Single edits to a nanobody directed at histidinol-phosphatase

The target was a bacterial histidinol-phosphatase, with the sequence: MINPKSDGHVHTRLCHHATGEMEEYVVAAIAKELEELIFLEHLECGIRYREATWLTEDDFAAYHCEGQRLQQVYGDRLRIGLGVEVGYNPRQAAEIIEFLQRYTWDRVGISFHYYEIDGHHYNVVSRRKANLDPLGKQGVERVISDYFATLLEAVEVLPGTVLCHLDAVLRHHPEVHFAGAHRRQITEIFQAMLEKGMALEVNTSGFSHRGEQYPAREILEEAIALGVPLVAGSDAHRPSEVGRHFERLP

The starting nanobody, numbered sequentially along its chain, was: QVQLQESGGGLVQPGGSLRLSCAASGLTVFIHYMGWFRQAPGKEREFVAMIKRGSGSTDYADSVKGRFTISRDNGKNTVYLQMDSLKPEDTAVYYCAAGNGEYSTLTSESLYKSWGQGTQVTVSS

Predicted structure:
């Protein structure tokens, strides 16, 4: 069953859109009486977007150095994991794997954040009209279908251990809904995850964004019925968000 | 794409010790945990011990707890099984195994997708 004492998805200021040093997250986790905290910082390769909100190679070197220090200092009180949230770019699969090979990871999270239109990328989880309008012009149903197809590919080709916020695609678009074909794609993803030993993240940031976790309850119930293991993540972007909404975990 | 190479097996008297090693090579990013299984003549292969590659968390079969210790090197690509207070019942082929994924219990051999060729351990007076 899901461990409510483990927050397996937090970010830090290193990703350029969160606040707080890694140590502040560790202190917050201890104060919340968590037993495990896993950092899951952003890796995006080959993305052509208006701003870089992910770690550079130098950022990852600093991340691992500080993370190892924290594991030594706080290891008696908190199990600290060093992970990565991979935003899959199918044009960069080999480059992503090559980068991942450089480090030992406690968790490799799989996401898909950036949809390509005519050589430019648009953030599929953004509320900005600059993202929503081009994505809407491609067709909401088509973008959702491509999103799930791309996640399936990522599960099949990357060394992922967790699938992050499965149904977050177009979460801020007023017309978002999942058709029967999308639900069949999700079932295929769960089947592929089972073959790979991957867990499904129950992401509590959804309670803040839309009033329920990612994934939605019906999808979560399907994963449970299929026997997909579950892990918890807050998707914290500031230390105060560590373990948020964990009282609402299934 | 992952290769596992065991070493350290042999013949030892009851009460003795052996240290098994297993080196992983290739695309080791696909390894999240490593472990040891064993198969005695005429028996099914059974779990012995495991270690998570990153965190170092371990688990042991009840039959070896307190006598066997699993550990890893600093590079985290080699695991060791220190076997102390050996008994004739420990006689088996010992297999190194590796897997990827997030499971709460890692004692089923079906969770390990890569396997070594095995090394014989014989405990005989």

All structures described here, and every gain, loss or absence of effect, were computed rather than measured.

The first design changed H to R at position 32, in CDR1, and the edit was predicted to be deleterious. Like histidine, arginine hydrogen-bonded to the backbone of target D106 and lay against target T161. In the binder's CDR3, however, N100 and E102 lost hydrogen bonds to target G160 and T161, and Y103 left target P229, suggesting that the longer side chain unsettled the neighbouring loop. The starting nanobody remained the running best.

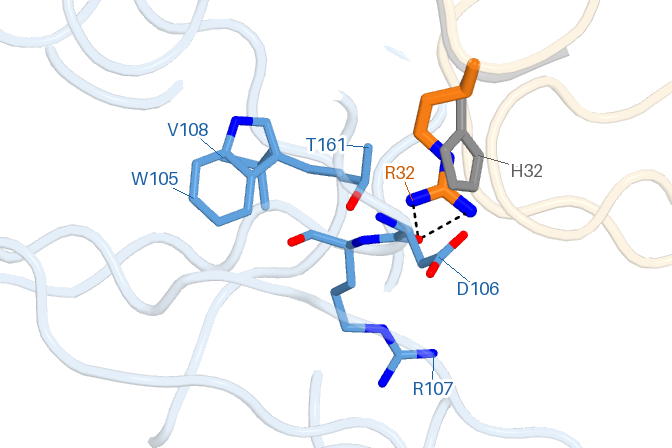
H (gray) to R (orange) at position 32, with target residues including D106, R107 and T161 in blue. Each close-up shows one of several predicted models, with close polar atoms joined by dashes; a bond that most other predictions lack is treated as absent in the text.

G to Y at position 26, also in CDR1, was predicted to be strongly deleterious. The glycine backbone had hydrogen-bonded to target Q101, whereas the variant could not be placed reliably on the target. The loop may have needed a conformation that only glycine adopts easily.

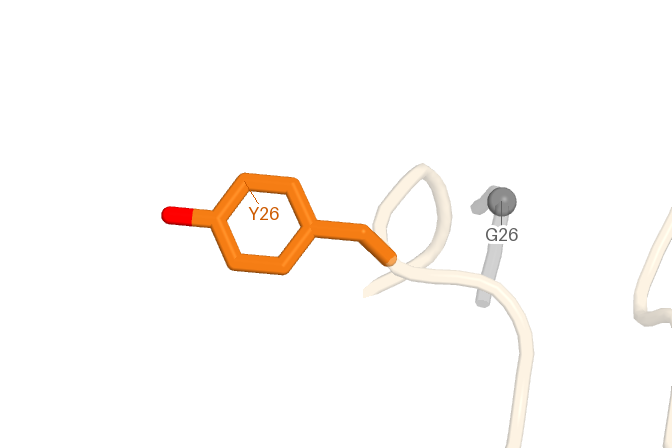
G to Y at position 26, with the variant laid onto the earlier design's pose and no target residue near enough to draw.

For F to L at position 30, the predicted effect was strongly deleterious. The CDR1 phenylalanine had rested on target L158 and P159, and with leucine no dependable binding mode emerged. Although hydrophobic, leucine probably covered this nonpolar patch less well than a broad ring.

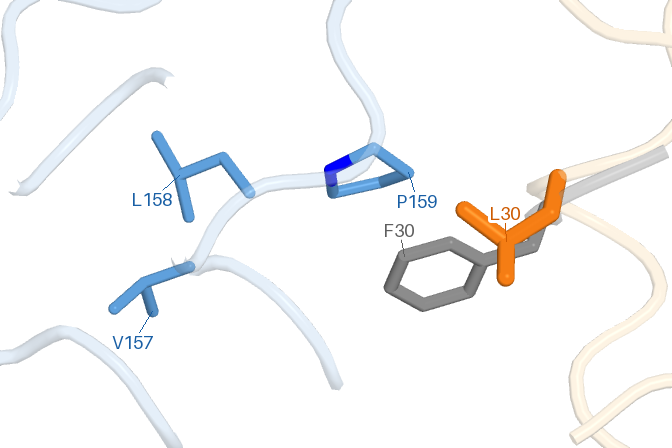
F to L at position 30, beside target V157, L158 and P159.

In CDR3, G to S at position 101 was predicted to be deleterious. Glycine had only grazed target T161, K196 and G197. Serine settled against G197, and binder H32 gained contacts with target W105 and R107, but binder N100 lost its hydrogen bond to target G160. The added contacts apparently did not compensate for disturbing the loop.

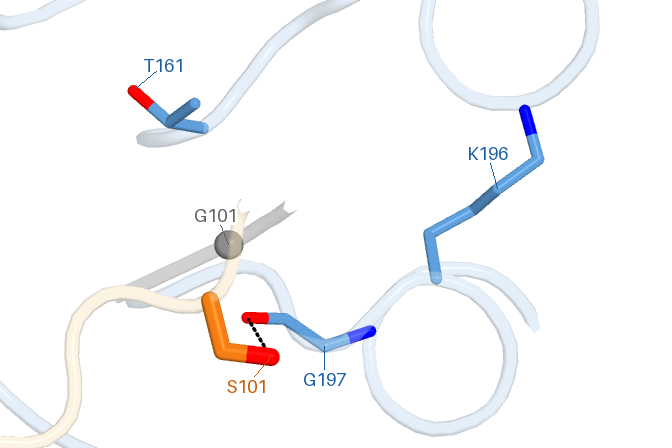
G to S at position 101, with target T161, K196 and G197.

Changing E to Y at position 102 was predicted to be strongly deleterious. This CDR3 glutamate had formed a salt bridge with target R107, hydrogen-bonded to target T161 and, backbone to backbone, G197, and touched target V162 and A199. Tyrosine left the binding geometry uncertain, plausibly because a bulky neutral ring could not replace a carboxylate paired with arginine.

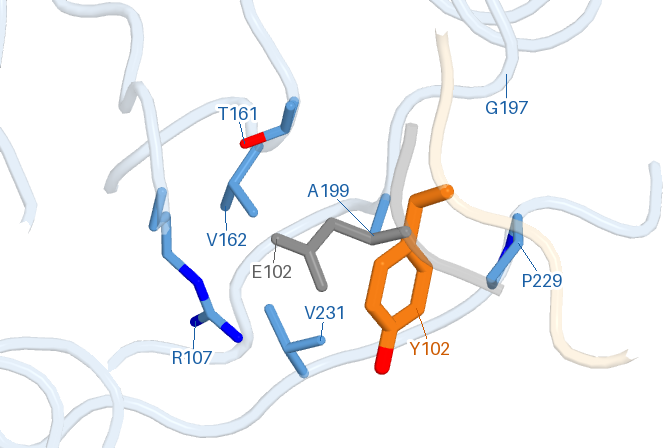
E to Y at position 102, among target residues including R107, T161, V162 and G197.

R to K at position 53, in CDR2, was predicted to be deleterious. Both residues merely brushed target T104, yet binder H32, N100 and E102 lost their hydrogen bonds to target D106, G160 and T161, respectively. The local contact did not explain these distant losses.

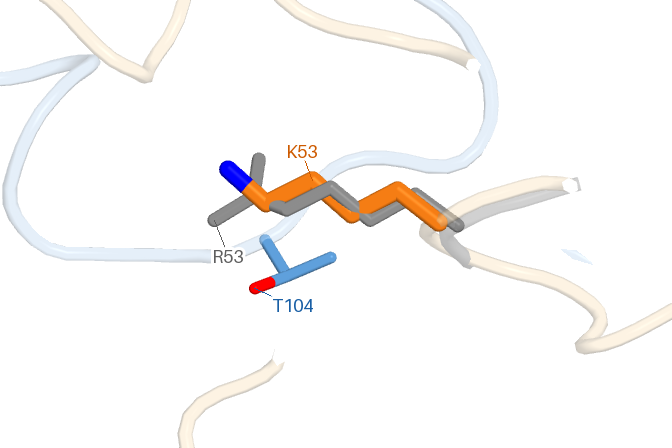
R to K at position 53, near target T104.

The next design carried G to L at position 26, an edit predicted to be strongly deleterious. Where glycine had offered its backbone to target Q101, leucine gave no trustworthy complex. The shared outcome of aliphatic and aromatic replacements pointed to a need for glycine's small size or flexibility.

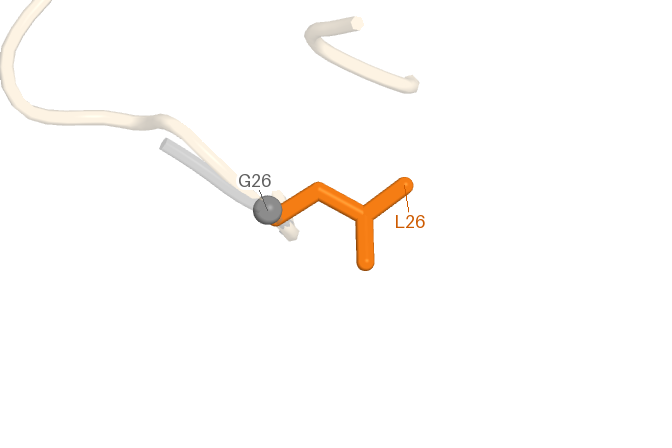
G to L at position 26, with no target residue close enough to show.

F to W at position 30 was predicted to be deleterious. Tryptophan kept the contacts with target L158 and P159 and also reached V157, but binder H32 and N100 lost their hydrogen bonds and binder Y103 lost target P229. Taken with the leucine result, this suggested that the patch preferred an aromatic ring of phenylalanine's size.

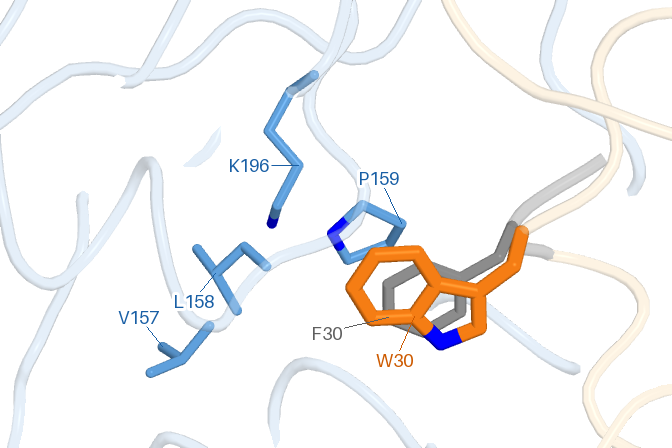
F to W at position 30, with target V157, L158, P159 and K196.

The prediction for R to I at position 53 was also deleterious. The light touch on target T104 disappeared, along with the hydrogen bonds of binder H32 and N100 and the salt bridge from binder E102 to target R107. Since neither a charged nor a hydrophobic substitute served, arginine may have supported the binding loops indirectly.

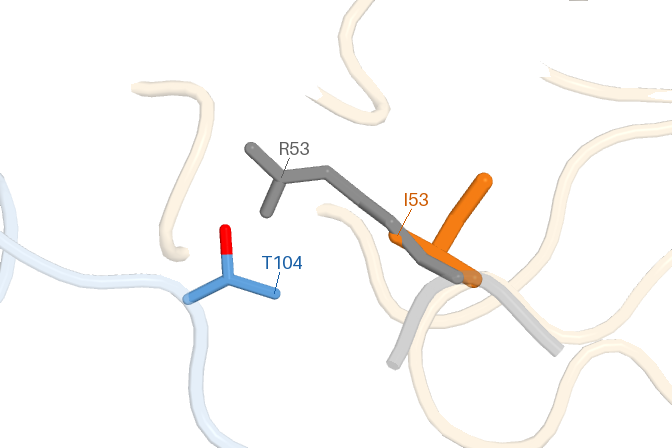
R to I at position 53, near target T104.

L to S at position 27, in CDR1, was predicted to be strongly deleterious. Leucine had made only marginal contact with target Q101, yet the serine variant had no convincing placement. Leucine perhaps anchored the loop against the nanobody's own core, a role poorly suited to a small polar residue.

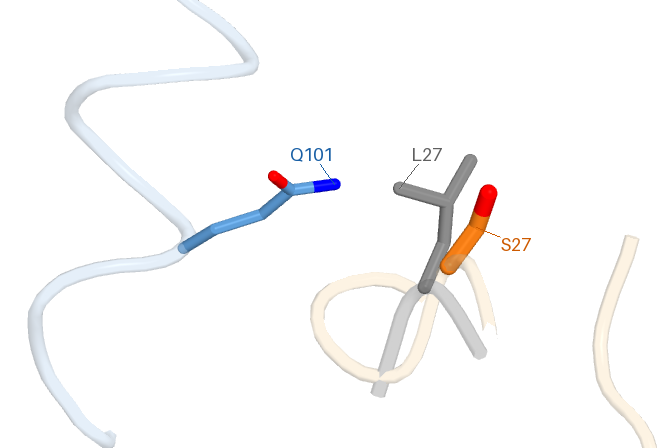
L to S at position 27, near target Q101.

Y to R at position 103, still on the starting sequence, was predicted to be beneficial. The CDR3 tyrosine had lain against target G197 and P229. Arginine retained only P229, and binder E102 lost contact with target A199, so the contacts did not account for the gain. This design became the running best.

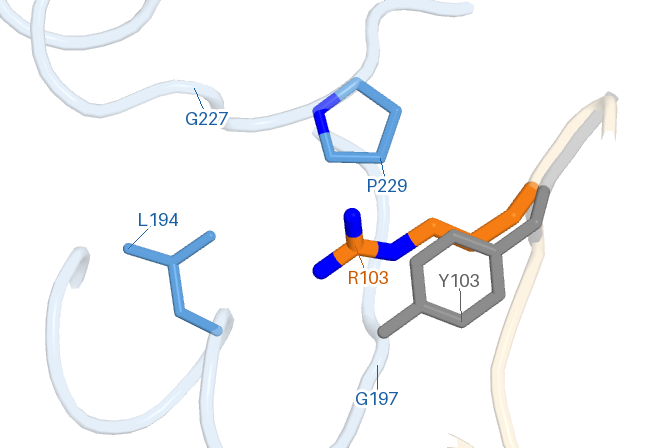
Y to R at position 103, with target L194, G197, G227 and P229.

With R103 in place, N to D at position 100 was predicted to be strongly deleterious. Asparagine had hydrogen-bonded to the backbone of target G160, whereas aspartate only skimmed target K196. Binder E102 also lost its hydrogen bond to target T161 and its contact with V162. Aspartate lacks the amide's hydrogen-bond donor and adds a negative charge near binder E102, either of which could have been responsible.

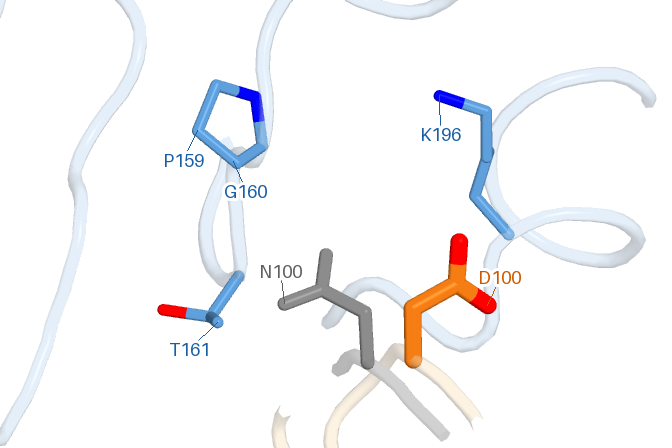
N to D at position 100, with target P159, G160, T161 and K196.

In CDR1, T to I at position 28 was predicted to be beneficial. Threonine had hydrogen-bonded to target Q101 through both side chain and backbone. Isoleucine scarcely reached that residue, and binder G26 and V29 lost their backbone bonds to it. These losses left the gain unexplained, although exposed hydrogen bonds often contribute little because water competes for them. I28 joined R103 in the running best.

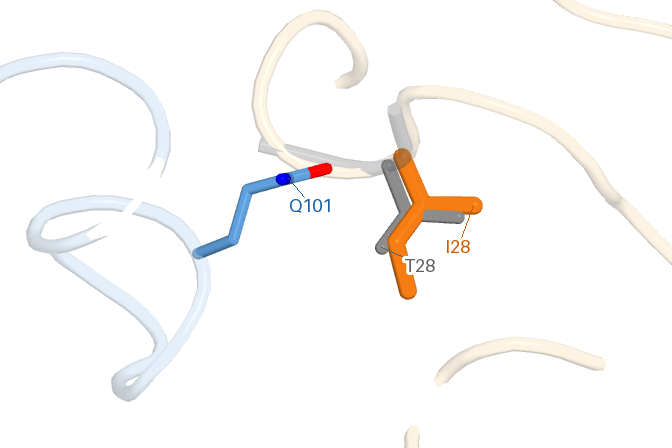
T to I at position 28, beside target Q101.

G to A at position 54, in CDR2, had a predicted effect that was beneficial. Glycine had been in glancing contact with target T104 and D106. Alanine sat against D106, although binder S55 lost its backbone hydrogen bond to that residue. The methyl group may have filled a small gap or stiffened the loop. A54 was carried forward with I28 and R103.

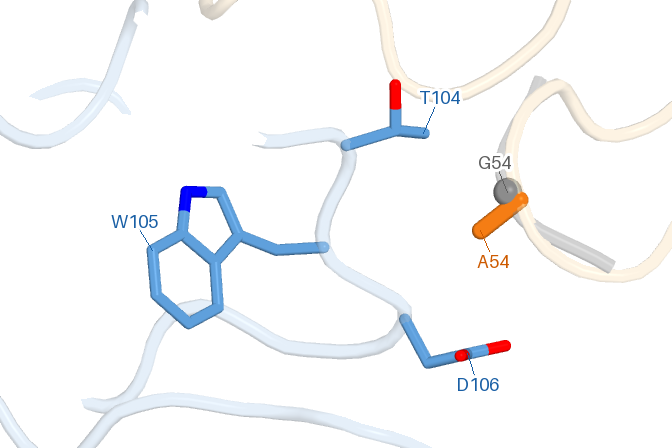
G to A at position 54, with target T104, W105 and D106.

S to E at position 110, in CDR3, was predicted to be neutral. Neither residue engaged the target consistently, so the new charge presumably had no partner there. The running best kept serine.

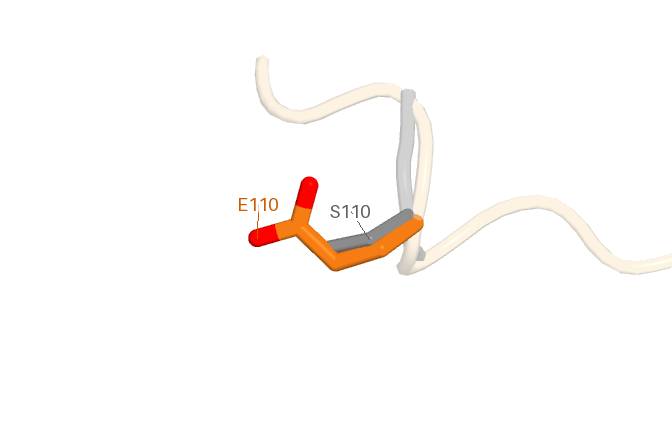
S to E at position 110, with no target residue within drawing distance.

G to P at position 26 was predicted to be strongly deleterious. In the running best, glycine by then made only faint contact with target Q101, yet proline left the complex without a reliable arrangement. Because proline restricts the backbone, this supported the inference that glycine mattered mainly for loop shape.

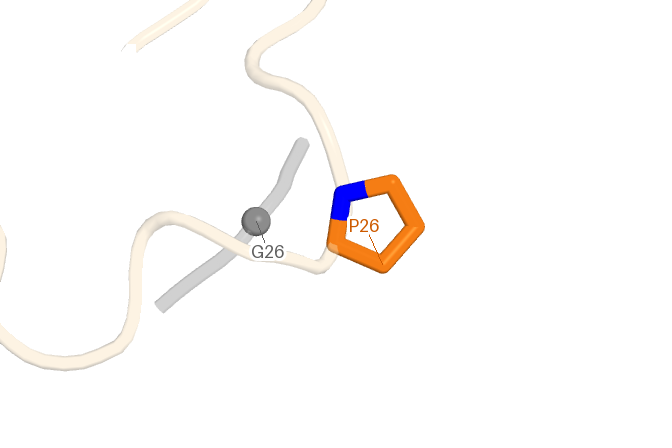
G to P at position 26, with the variant overlaid on the earlier design's pose and no target residue near enough to draw.

H to V at position 32 was predicted to be strongly deleterious. Valine lost the hydrogen bond to the backbone of target D106 and hardly reached target T161. Binder F30 also lost a contact it had acquired with target I97, although binder E102 regained target A199. A short nonpolar side chain seemed unable to span the site that histidine bridged.

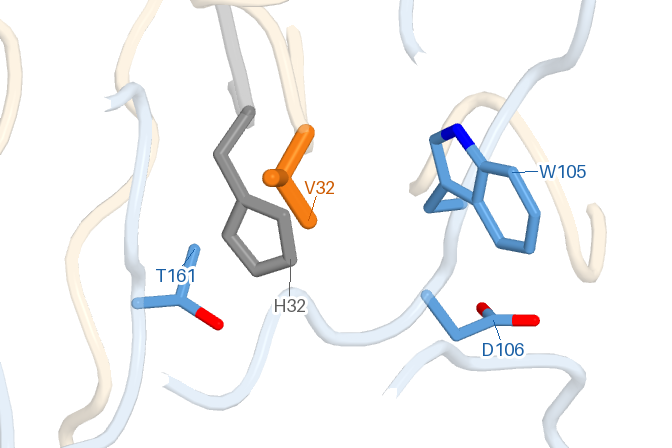
H to V at position 32, with target W105, D106 and T161.

The best design overall combined T to I at position 28, G to A at position 54 and Y to R at position 103. Together these edits were predicted to be strongly beneficial relative to the start, and the interface was modelled with confidence. Its sequence was: QVQLQESGGGLVQPGGSLRLSCAASGLIVFIHYMGWFRQAPGKEREFVAMIKRASGSTDYADSVKGRFTISRDNGKNTVYLQMDSLKPEDTAVYYCAAGNGERSTLTSESLYKSWGQGTQVTVSS

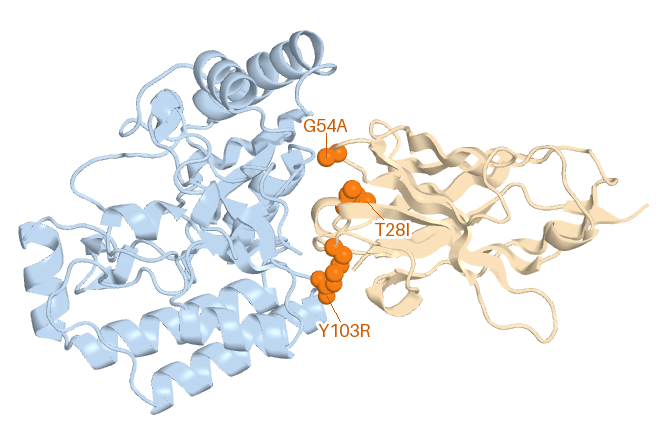
The whole final complex, with the target in pale blue, the binder in pale orange and the side chains that differ from the start as orange spheres.

Overall, the predictions favored a binder with a nonpolar patch beside a precisely fitted polar one. Binder V29 lay on target L100, Q101 and P159, while position 30 was best served by phenylalanine against target I97, L158 and P159. The polar region called for histidine at 32, bonded to the backbone of target D106, a neutral amide at 100, bonded to that of target G160, and glutamate at 102, paired with target R107 and T161. Around these, the predictions preferred a small alanine at 54 against target D106, isoleucine at 28 and arginine at 103. In the final model, the backbone of binder I28 bonded to target Q101, and binder R103 lay on target G197 and P229 while bonding to the G197 backbone.

The predictions disfavored replacing binder G26, L27, R53 or G101, despite their sparse target contacts, and either enlarging or shrinking the side chains at 30 and 32. They also argued against trading away the bond between binder N100 and target G160, whose loss recurred among deleterious edits even when new contacts appeared.